# Reading a Binder Interface on Cas2, One Replacement at a Time

The target is Cas2, a CRISPR-associated endoribonuclease from the Patescibacteria group; the sequence may cover one domain of it. The binder is a 69-residue minibinder.

Target sequence: MKRNEIGEKILSGLCDLFSTAEIIFSRDSLWKKMQRLGGAPDRRSFMRSFNSLQRSGFWRLSKKGSYQLTTKGIAKLERLGFSRSIKKQKWDGLWRIIIFDISEDKKAAREALRQKLKRFGFYHLQKSVFVLPYDCEKEIAALADFFEANDSIEYITAKTLGNKEREIKDFFNL

Starting binder sequence: FDPNNPYARHLRRVRKEVMERGKKAGMTEKDASTLLYYILFNVQKEAVEKLRRKYTNPEAKELFSIFED

Predicted starting complex, target first:
Amino acid sequence: MKRNEIGEKILSGLCDLFSTAEIIFSRDSLWKKMQRLGGAPDRRSFMRSFNSLQRSGFWRLSKKGSYQLTTKGIAKLERLGFSRSIKKQKWDGLWRIIIFDISEDKKAAREALRQKLKRFGFYHLQKSVFVLPYDCEKEIAALADFFEANDSIEYITAKTLGNKEREIKDFFNL
Amino acid sequence: FDPNNPYARHLRRVRKEVMERGKKAGMTEKDASTLLYYILFNVQKEAVEKLRRKYTNPEAKELFSIFED
């Protein structure tokens, strides 16, 4: 548990930094940035876990000398749910609704999208309708691009949700 | 839509690697995409098990092994 938690925090930190397009050229620089973002382990534990993750193939040093998550590392984070990048915010009174219509011949993509939206913390209102109270336009745009489904995914902002609104507020502790 | 969104770049890099390696292994785009989604989101496990039986060449075995520990 301790080993897994430190390794997972390191991978999550790398994912967050790559999401901001920061370039990391040293382990000490990465550790210091994780300290500023909060949740970094002590330096000794960080270095031990960082080296172990490299040996296991979760990240590598690029040709340019920067640290990069591998496909294996990215997959690990996605499967563990640590790539949930939509942070809880002070609610602005608006609902974000995701509606999609992905055909049966793309069943794998449709299932993957549903799984990802659940891991982002969306409320599953209907088969292909998901709700979140927080701004997530960037995350949804990235998913739409990834699935090559920009024409099949709608991002809607609404003031109210109708007769299920109280249930949904309770789900998000609003 | 911002194509330079860091999260989008992250996902595109993974897609590119899996699709390119799948093509080298003789996979159709559909089969490679099914594997990609399994790798990232752990969906379609039974379909991927069928792919392991369908693609037995060295390139495919190597690709399947990357995500097994």

Every structure and every outcome below is computed, and none has been tested in an experiment.

The modelled site joins a greasy patch to a charged rim. On the target, Ala108, Ala112, Ala142, Leu143, Phe146 and Phe147 offer nonpolar surface, while Arg79, Arg84, Lys116, Asp145 and Glu148 supply charge around it. The binder's first helix lays Tyr7, Leu11 and Arg15 along this site, and its second helix adds Leu36, Tyr37, Leu40 and Phe41. Near the binder's C-terminus, Phe67 rests by target Thr71, Lys72 and Ala75.

Each variant below is compared with the parent, meaning the best design so far.

## 1. Tyr38Trp and Arg53Lys

Binder Tyr38, on helix 2, hydrogen-bonds to target Arg79 through its backbone. Binder Arg53, on helix 3, has no steady target contact. One replacement swaps aromatic rings; the other keeps a positive charge.

The pair is predicted to be helpful, and the variant becomes the parent. Trp38 keeps the backbone bond and Lys53 still touches nothing steadily, so the contacts do not explain the gain.

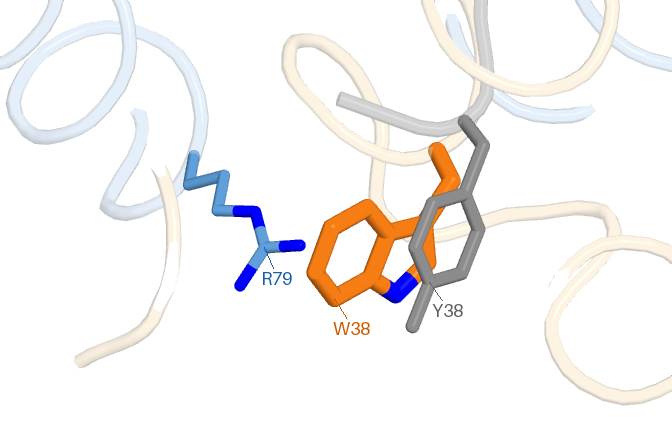
Close-up of Tyr38Trp with target Arg79; the old side chain is gray, the new one orange and the target residue blue. The close-ups each come from a single predicted structure, whose polar contacts are dashed; the text follows the consensus of the predictions, so the two can differ.

## 2. Leu36Gln and Phe67Lys

Binder Leu36 lies against target Phe146. Binder Phe67, on helix 4, covers target Thr71 and Lys72.

This variant comes out behind in the prediction, and the parent stays. Gln36 still meets Phe146, but Lys67 leaves its old neighbors for a marginal contact with target Arg36, and the whole binder shifts. A likely factor is the loss of an aromatic ring in favor of a positive charge beside target Lys72.

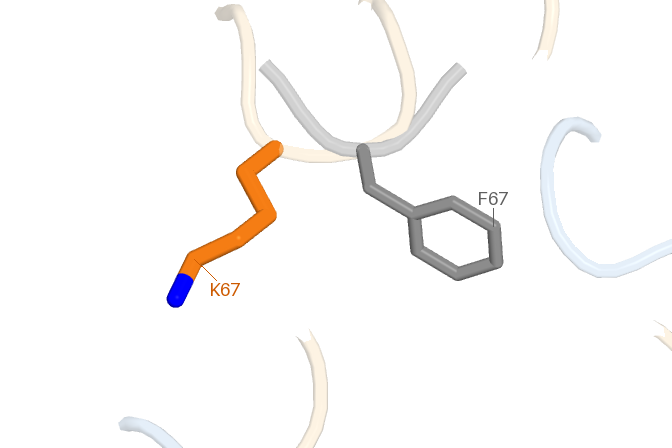
Close-up of Phe67Lys, with the old binder laid onto the new pose; no target residue is close enough to be drawn.

## 3. Leu40Asp, Phe41Ser and Ile66Leu

Binder Leu40 contacts target Ala75, Glu78 and Phe146. Its neighbor Phe41 covers target Ala112, Lys116, Phe146 and Phe147, while Ile66 only grazes target Lys72.

The triple replacement is computed to be strongly unfavorable, so the parent is kept. Asp40 gains a salt bridge with target Arg119, yet Ser41 and Leu66 hold no steady contact and the pose shifts. The new salt bridge probably cannot repay the nonpolar contact lost at 40 and 41.

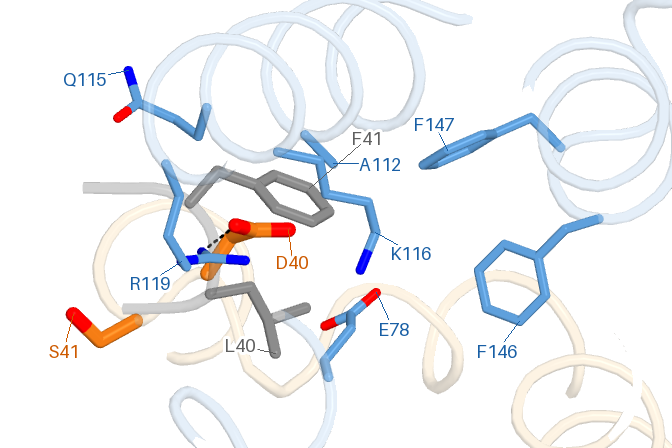
Close-up of Leu40Asp and Phe41Ser with target Glu78, Ala112, Gln115, Lys116, Arg119, Phe146 and Phe147.

## 4. Leu11Glu and Leu36Phe

Binder Leu11, on helix 1, is set among target Ala142, Leu143 and Phe146. Binder Leu36 again meets target Phe146.

In silico, the variant underperforms the parent by a wide margin and is dropped. Phe36 keeps its contact. Glu11 forms a salt bridge with target Lys116 but also sits near target Glu78, a like charge. Placing a charge on this largely nonpolar patch is a plausible cost.

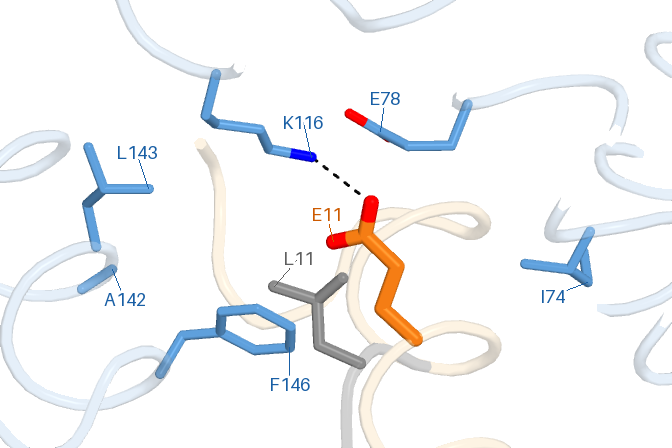
Close-up of Leu11Glu with target Ile74, Glu78, Lys116, Ala142, Leu143 and Phe146.

## 5. Tyr7Leu and Tyr37Trp

Binder Tyr7 hydrogen-bonds to target Glu78 and touches Phe120, Glu139, Ala142 and Leu143 of the target. Binder Tyr37 covers target Ala108, Ala109, Ala112, Phe146 and Phe147.

Together these replacements are predicted to be very harmful; the parent is unchanged. Leu7 moves to target Phe18, Lys138 and Glu139, and Trp37 retains only Ala108 and Phe147. Leucine's side chain cannot hydrogen-bond, which may account for part of the loss.

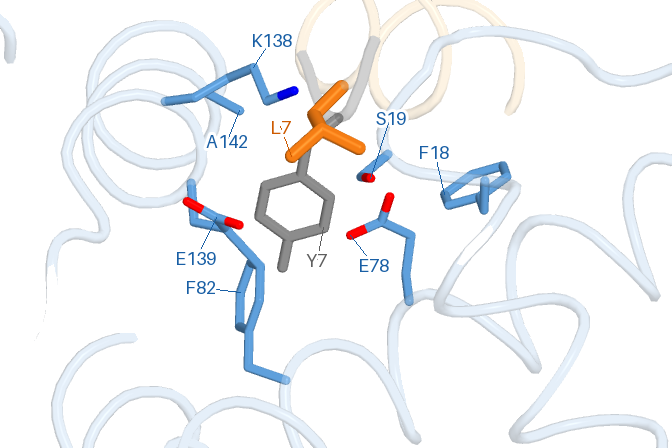
Close-up of Tyr7Leu with target Phe18, Ser19, Glu78, Phe82, Lys138, Glu139 and Ala142.

## 6. Ile39Val and Leu40Phe

Binder Ile39 contributes a backbone hydrogen bond to target Arg79. Binder Leu40 touches target Ala75, Glu78 and Phe146.

The prediction places this variant behind the parent, which remains in use. The binder adopts a different pose: Val39 lies loosely near target Asp16 and Ser19, and Phe40 meets Asp16 and Phe146. Both replacements are nonpolar, so polarity offers no explanation.

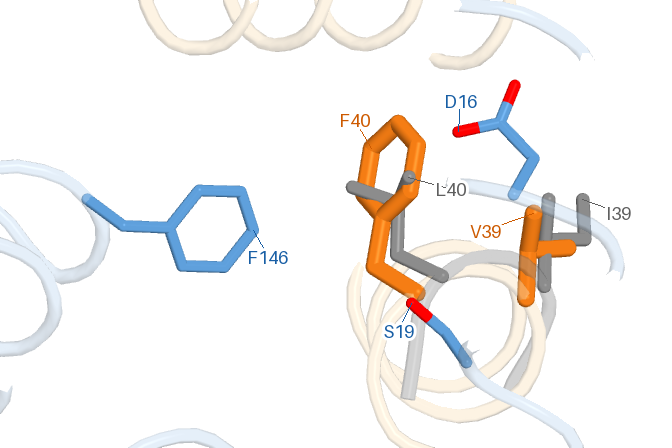
Close-up of Leu40Phe and Ile39Val, with the old binder laid onto the new pose, showing target Asp16, Ser19 and Phe146.

## 7. Trp38Tyr and Asn42Phe

Binder Trp38 hydrogen-bonds to target Arg79 through its backbone, and Asn42, in the loop after helix 2, rests against the same arginine. The first replacement restores the starting residue.

The variant outperforms its parent in silico and takes its place. Tyr38 has no steady target contact, while Phe42 still lies on Arg79. The larger aromatic side chain at 42 may cover that arginine better, though the pair does not isolate it.

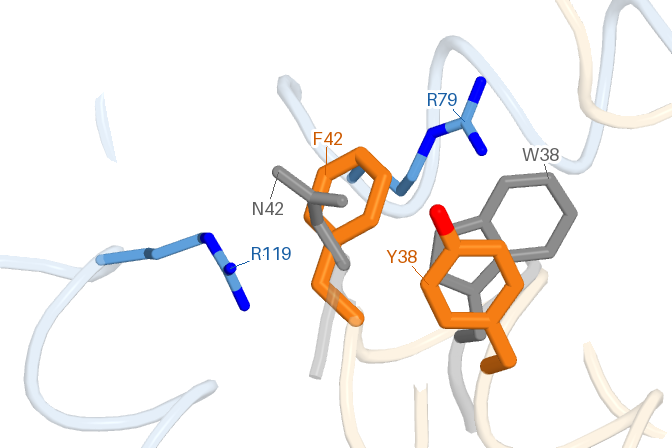
Close-up of Asn42Phe and Trp38Tyr with target Arg79 and Arg119.

## 8. Asn5Asp, Phe41Leu and Ile66Met

Binder Asn5 lies on target Lys138 and hydrogen-bonds to its backbone. Binder Phe41 covers target Ala112, Lys116, Leu143, Phe146 and Phe147; Ile66 touches target Lys72.

This set is computed to be highly unfavorable, and the parent holds. Asp5 gains a salt bridge with target Arg84, but Leu41 loses Leu143 and Phe146, and Met66 turns to target Leu37. The smaller, non-aromatic side chain at 41 is a reasonable suspect.

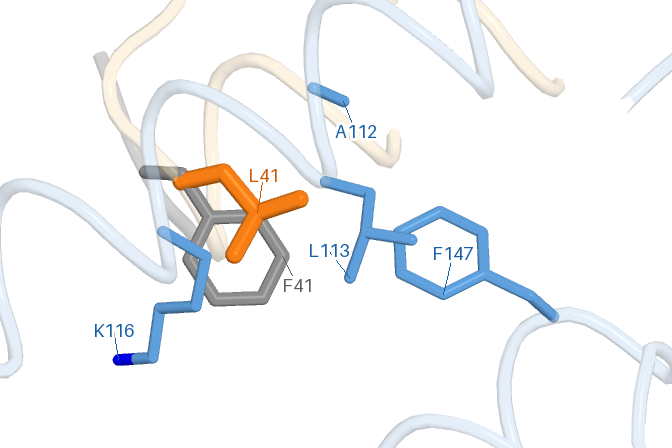
Close-up of Phe41Leu, with the old binder laid onto the new pose, showing target Ala112, Leu113, Lys116 and Phe147.

## 9. Pro6Ile and Leu11Tyr

Binder Pro6 sits on target Ser19 and Thr20. Binder Leu11 reaches target Glu78, Ala142, Leu143 and Phe146.

The variant falls far behind in the prediction, leaving the parent in place. The model finds no reliable placement for it, so its contacts cannot be read. The bulkier, more polar tyrosine may fit poorly where leucine was.

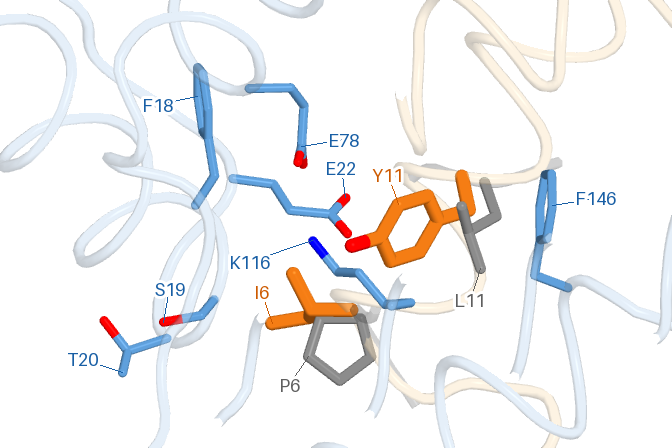
Close-up of Leu11Tyr and Pro6Ile with target Phe18, Ser19, Thr20, Glu22, Glu78, Lys116 and Phe146.

## 10. His10Gly, Leu11Met and Tyr37Arg

Binder His10 touches target Phe18, Ile23 and Ile74, and hydrogen-bonds to the backbone of Phe18 and Thr20. Leu11 and Tyr37 hold the nonpolar contacts described above.

The combination is predicted to be severely harmful, and the parent carries on. Gly10 only brushes target Thr20 and Ala21. Met11 keeps Ala142, Leu143 and Phe146, but Arg37 retains only Ala108. Trading an aromatic ring for a charge at 37 probably contributes.

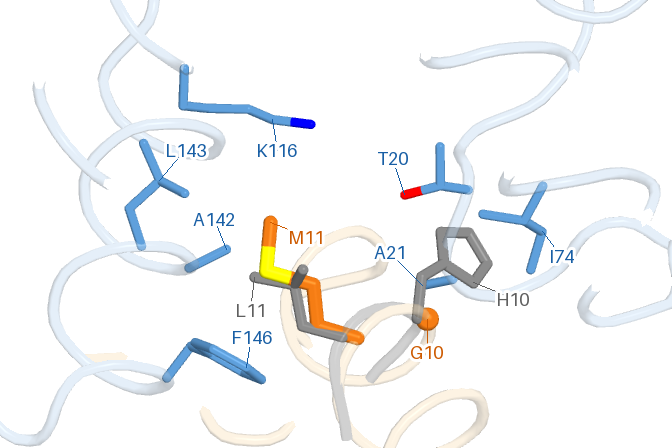
Close-up of Leu11Met and His10Gly with target Thr20, Ala21, Ile74, Lys116, Ala142, Leu143 and Phe146.

## 11. Tyr7Met, Tyr37Ser and Phe41Trp

Binder Tyr7 now touches target Phe18, Ser19, Lys138 and Glu139. Tyr37 and Phe41 both cover target Ala112, Phe146 and Phe147, among others.

In silico this variant trails by a large margin and is not adopted. Its placement is too uncertain to interpret. Serine's small, polar side chain is a likely weakness at 37, but the three effects cannot be separated.

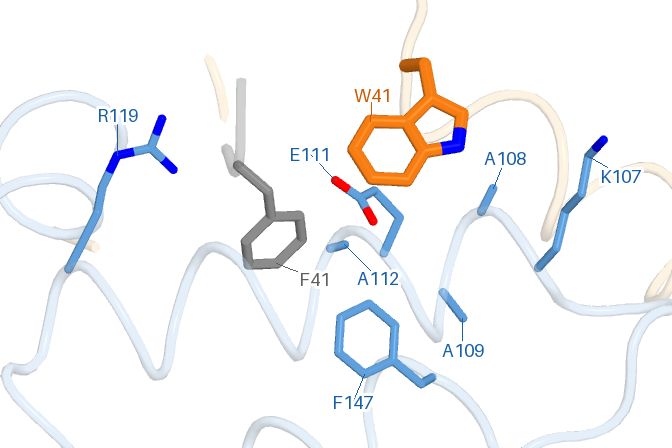
Close-up of Phe41Trp, laid onto the earlier design's pose, with target Lys107, Ala108, Ala109, Glu111, Ala112, Arg119 and Phe147.

## 12. Phe41Leu, Phe42Leu and Val43Ala

Binder Phe41 spans target Ala112, Lys116, Leu143, Phe146 and Phe147. Phe42 rests on target Arg79, and Val43 on target Glu111, Ala112 and Gln115.

Shrinking all three is computed to be strongly unfavorable; the parent survives. Again the binder has no dependable modelled position. Less side-chain bulk across this stretch is a plausible cause.

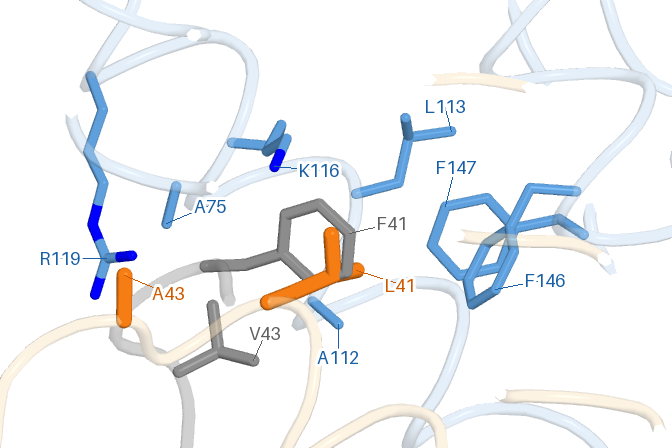
Close-up of Phe41Leu and Val43Ala with target Ala75, Ala112, Leu113, Lys116, Arg119, Phe146 and Phe147.

## 13. Asn5Asp, His10Gln and Ile39Gly

Binder Asn5 bonds to the backbone of target Lys138, His10 sits by target Phe18, Ile23 and Ile74, and Ile39 offers its backbone to target Arg79.

This variant comes out ahead in the prediction and becomes the parent. Asp5 forms a salt bridge with target Arg84, Gln10 keeps only Ile74, and Gly39 merely skims Arg79. The opposite charges at Asp5 and Arg84 may help, although the other two replacements could matter as much.

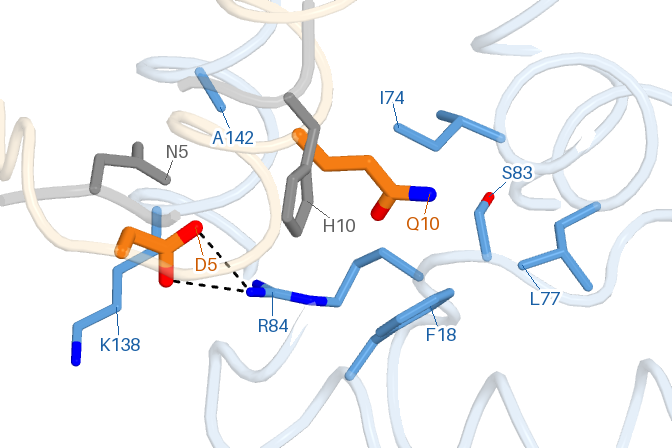
Close-up of His10Gln and Asn5Asp with target Phe18, Ile74, Leu77, Ser83, Arg84, Lys138 and Ala142.

## 14. Arg15Met and Ser65Asp

Binder Arg15 pairs with target Glu148 in a salt bridge, lies on Phe146 and hydrogen-bonds to that residue's backbone. Binder Ser65 has only a faint contact with target Lys72.

The variant is predicted to be far inferior, so the parent stays. No trustworthy pose emerges. Uncharged methionine cannot form the salt bridge with Glu148, a likely part of the damage.

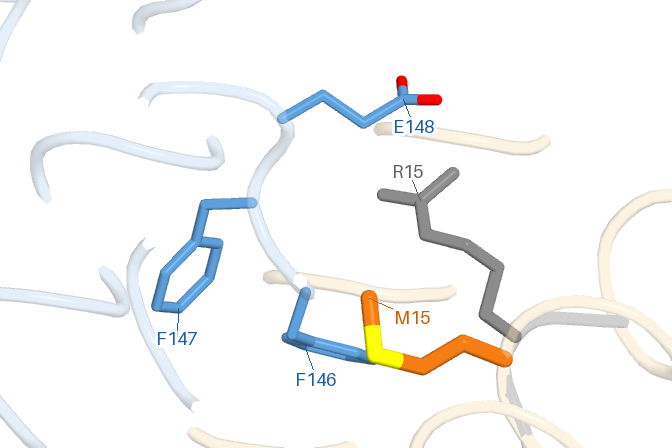
Close-up of Arg15Met, laid onto the earlier design's pose, with target Phe146, Phe147 and Glu148.

## 15. Gly39Asp and Glu68Ile

Binder Gly39 lightly touches target Arg79, and Glu68 hydrogen-bonds to the same arginine through its backbone.

The pair is computed to be unfavorable, and the parent is retained. Asp39 gains both a salt bridge and a backbone hydrogen bond to Arg79, while Ile68 has no steady contact. Arg15 also loses its contact with target Glu148. The gain at 39 evidently does not offset the rest.

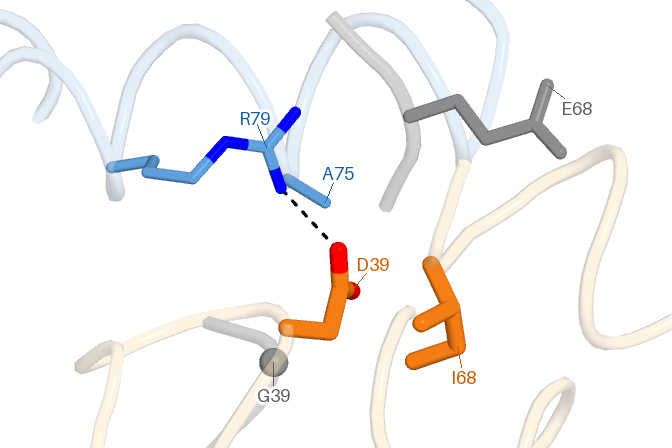
Close-up of Gly39Asp and Glu68Ile with target Ala75 and Arg79.

## 16. Phe1Tyr and Arg13His

Binder Phe1 touches target Ala141 and Asp145. Binder Arg13 lies on target Gln68 and hydrogen-bonds to the backbone of Leu69, but sits near the like charge of target Arg60.

These replacements are predicted to be harmless, neither helping nor hurting noticeably, and the parent is kept. Tyr1 adds a hydrogen bond to Asp145; His13 exchanges its old contacts for a hydrogen bond to target Thr71. Gains and losses may roughly cancel.

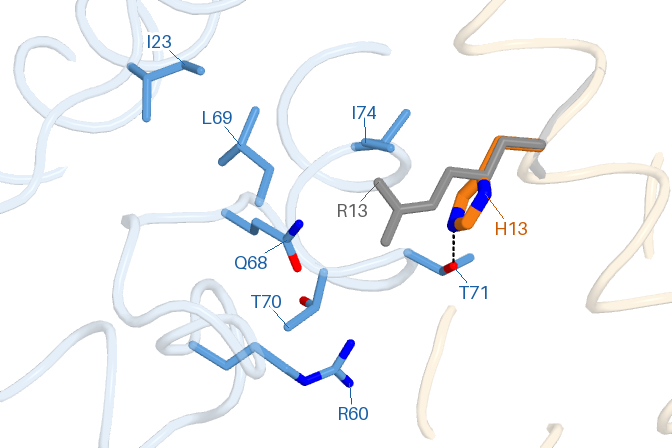
Close-up of Arg13His with target Ile23, Arg60, Gln68, Leu69, Thr70, Thr71 and Ile74.

## 17. Tyr7Asn, Arg13Met and Phe67His

Binder Tyr7 hydrogen-bonds to target Glu78 and Lys116 and covers Arg84, Ala142 and Leu143. Arg13 holds target Gln68 and Leu69, and Phe67 lies on target Ala75.

The variant underperforms heavily in silico, and the parent remains. Asn7 keeps only a hydrogen bond to Arg84, Met13 shifts to target Ile74, and His67 hardly reaches target Arg79. Losing tyrosine's aromatic surface at 7 is a probable contributor.

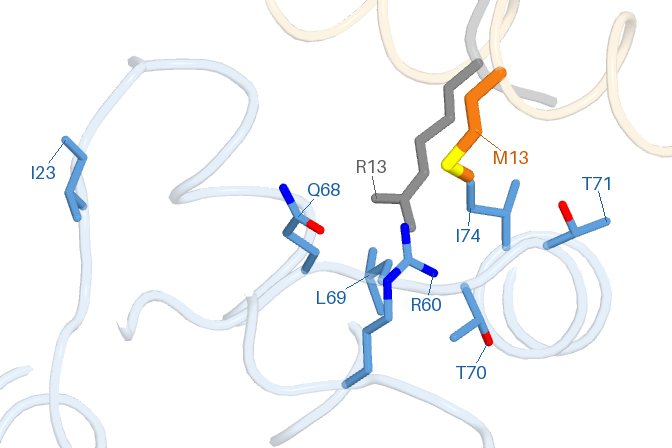
Close-up of Arg13Met with target Ile23, Arg60, Gln68, Leu69, Thr70, Thr71 and Ile74.

## 18. Asp5Asn, Gln10Leu and Phe42Asn

Binder Asp5 holds its salt bridge with target Arg84, Gln10 touches target Ile74, and Phe42 covers target Arg79 and Arg119.

The prediction puts this variant level with the parent, which is not replaced. Asn5 returns to target Lys138, Leu10 reaches Phe18 as well as Ile74, and Asn42 keeps Arg79 but loses Arg119. Nonpolar contact gained at 10 may balance what is lost elsewhere.

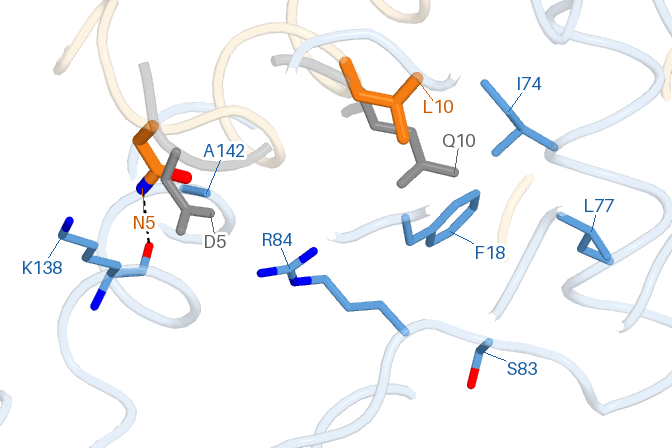
Close-up of Gln10Leu and Asp5Asn with target Phe18, Ile74, Leu77, Ser83, Arg84, Lys138 and Ala142.

## The best design

The best design is the variant from section 13. It differs from the start by Asn5Asp, His10Gln, Ile39Gly, Asn42Phe and Arg53Lys, and is predicted to be far better, with a confidently modelled interface.

Final binder sequence: FDPNDPYARQLRRVRKEVMERGKKAGMTEKDASTLLYYGLFFVQKEAVEKLRKKYTNPEAKELFSIFED

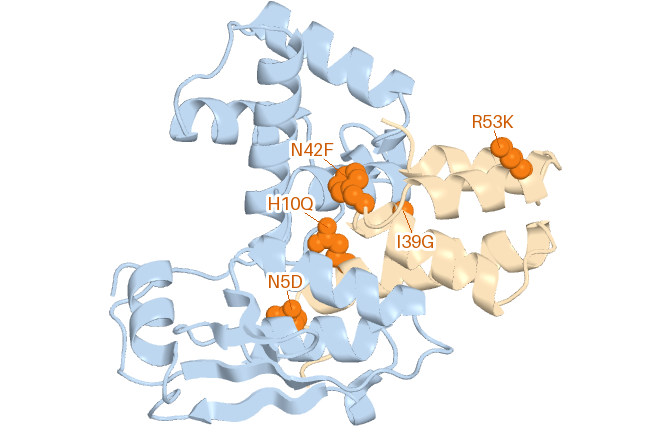
The whole final complex, with the target pale blue, the binder pale orange and the side chains that differ from the start shown as orange spheres.

## What this target wants from a binder

The predictions favor a nonpolar, largely aromatic core facing target Ala108, Ala112, Ala142, Phe146 and Phe147. Binder Tyr7, Leu11, Tyr37 and Phe41 appear to carry it: every variant that changes any of them falls far behind. None was changed alone, so the evidence is consistent rather than conclusive. Leu40 and Phe67 also look worth keeping, with the same caution.

At the rim, the predictions favor matching charge. Arg15 suits target Glu148, and Asp5 can pair with target Arg84, though Asn5 appears in a variant that does equally well. A new salt bridge is no guarantee: those gained by Asp40, Glu11 and Asp39 all came in variants that fell behind.

Other positions look more forgiving. Position 10 accepts glutamine or leucine in variants that hold up, position 38 accepts tyrosine or tryptophan, and position 42 accepts phenylalanine or asparagine. Arg13 can become histidine alongside Phe1Tyr without apparent cost. The predictions advise against putting charge or small polar side chains into the nonpolar core, and against trimming Phe41 to leucine.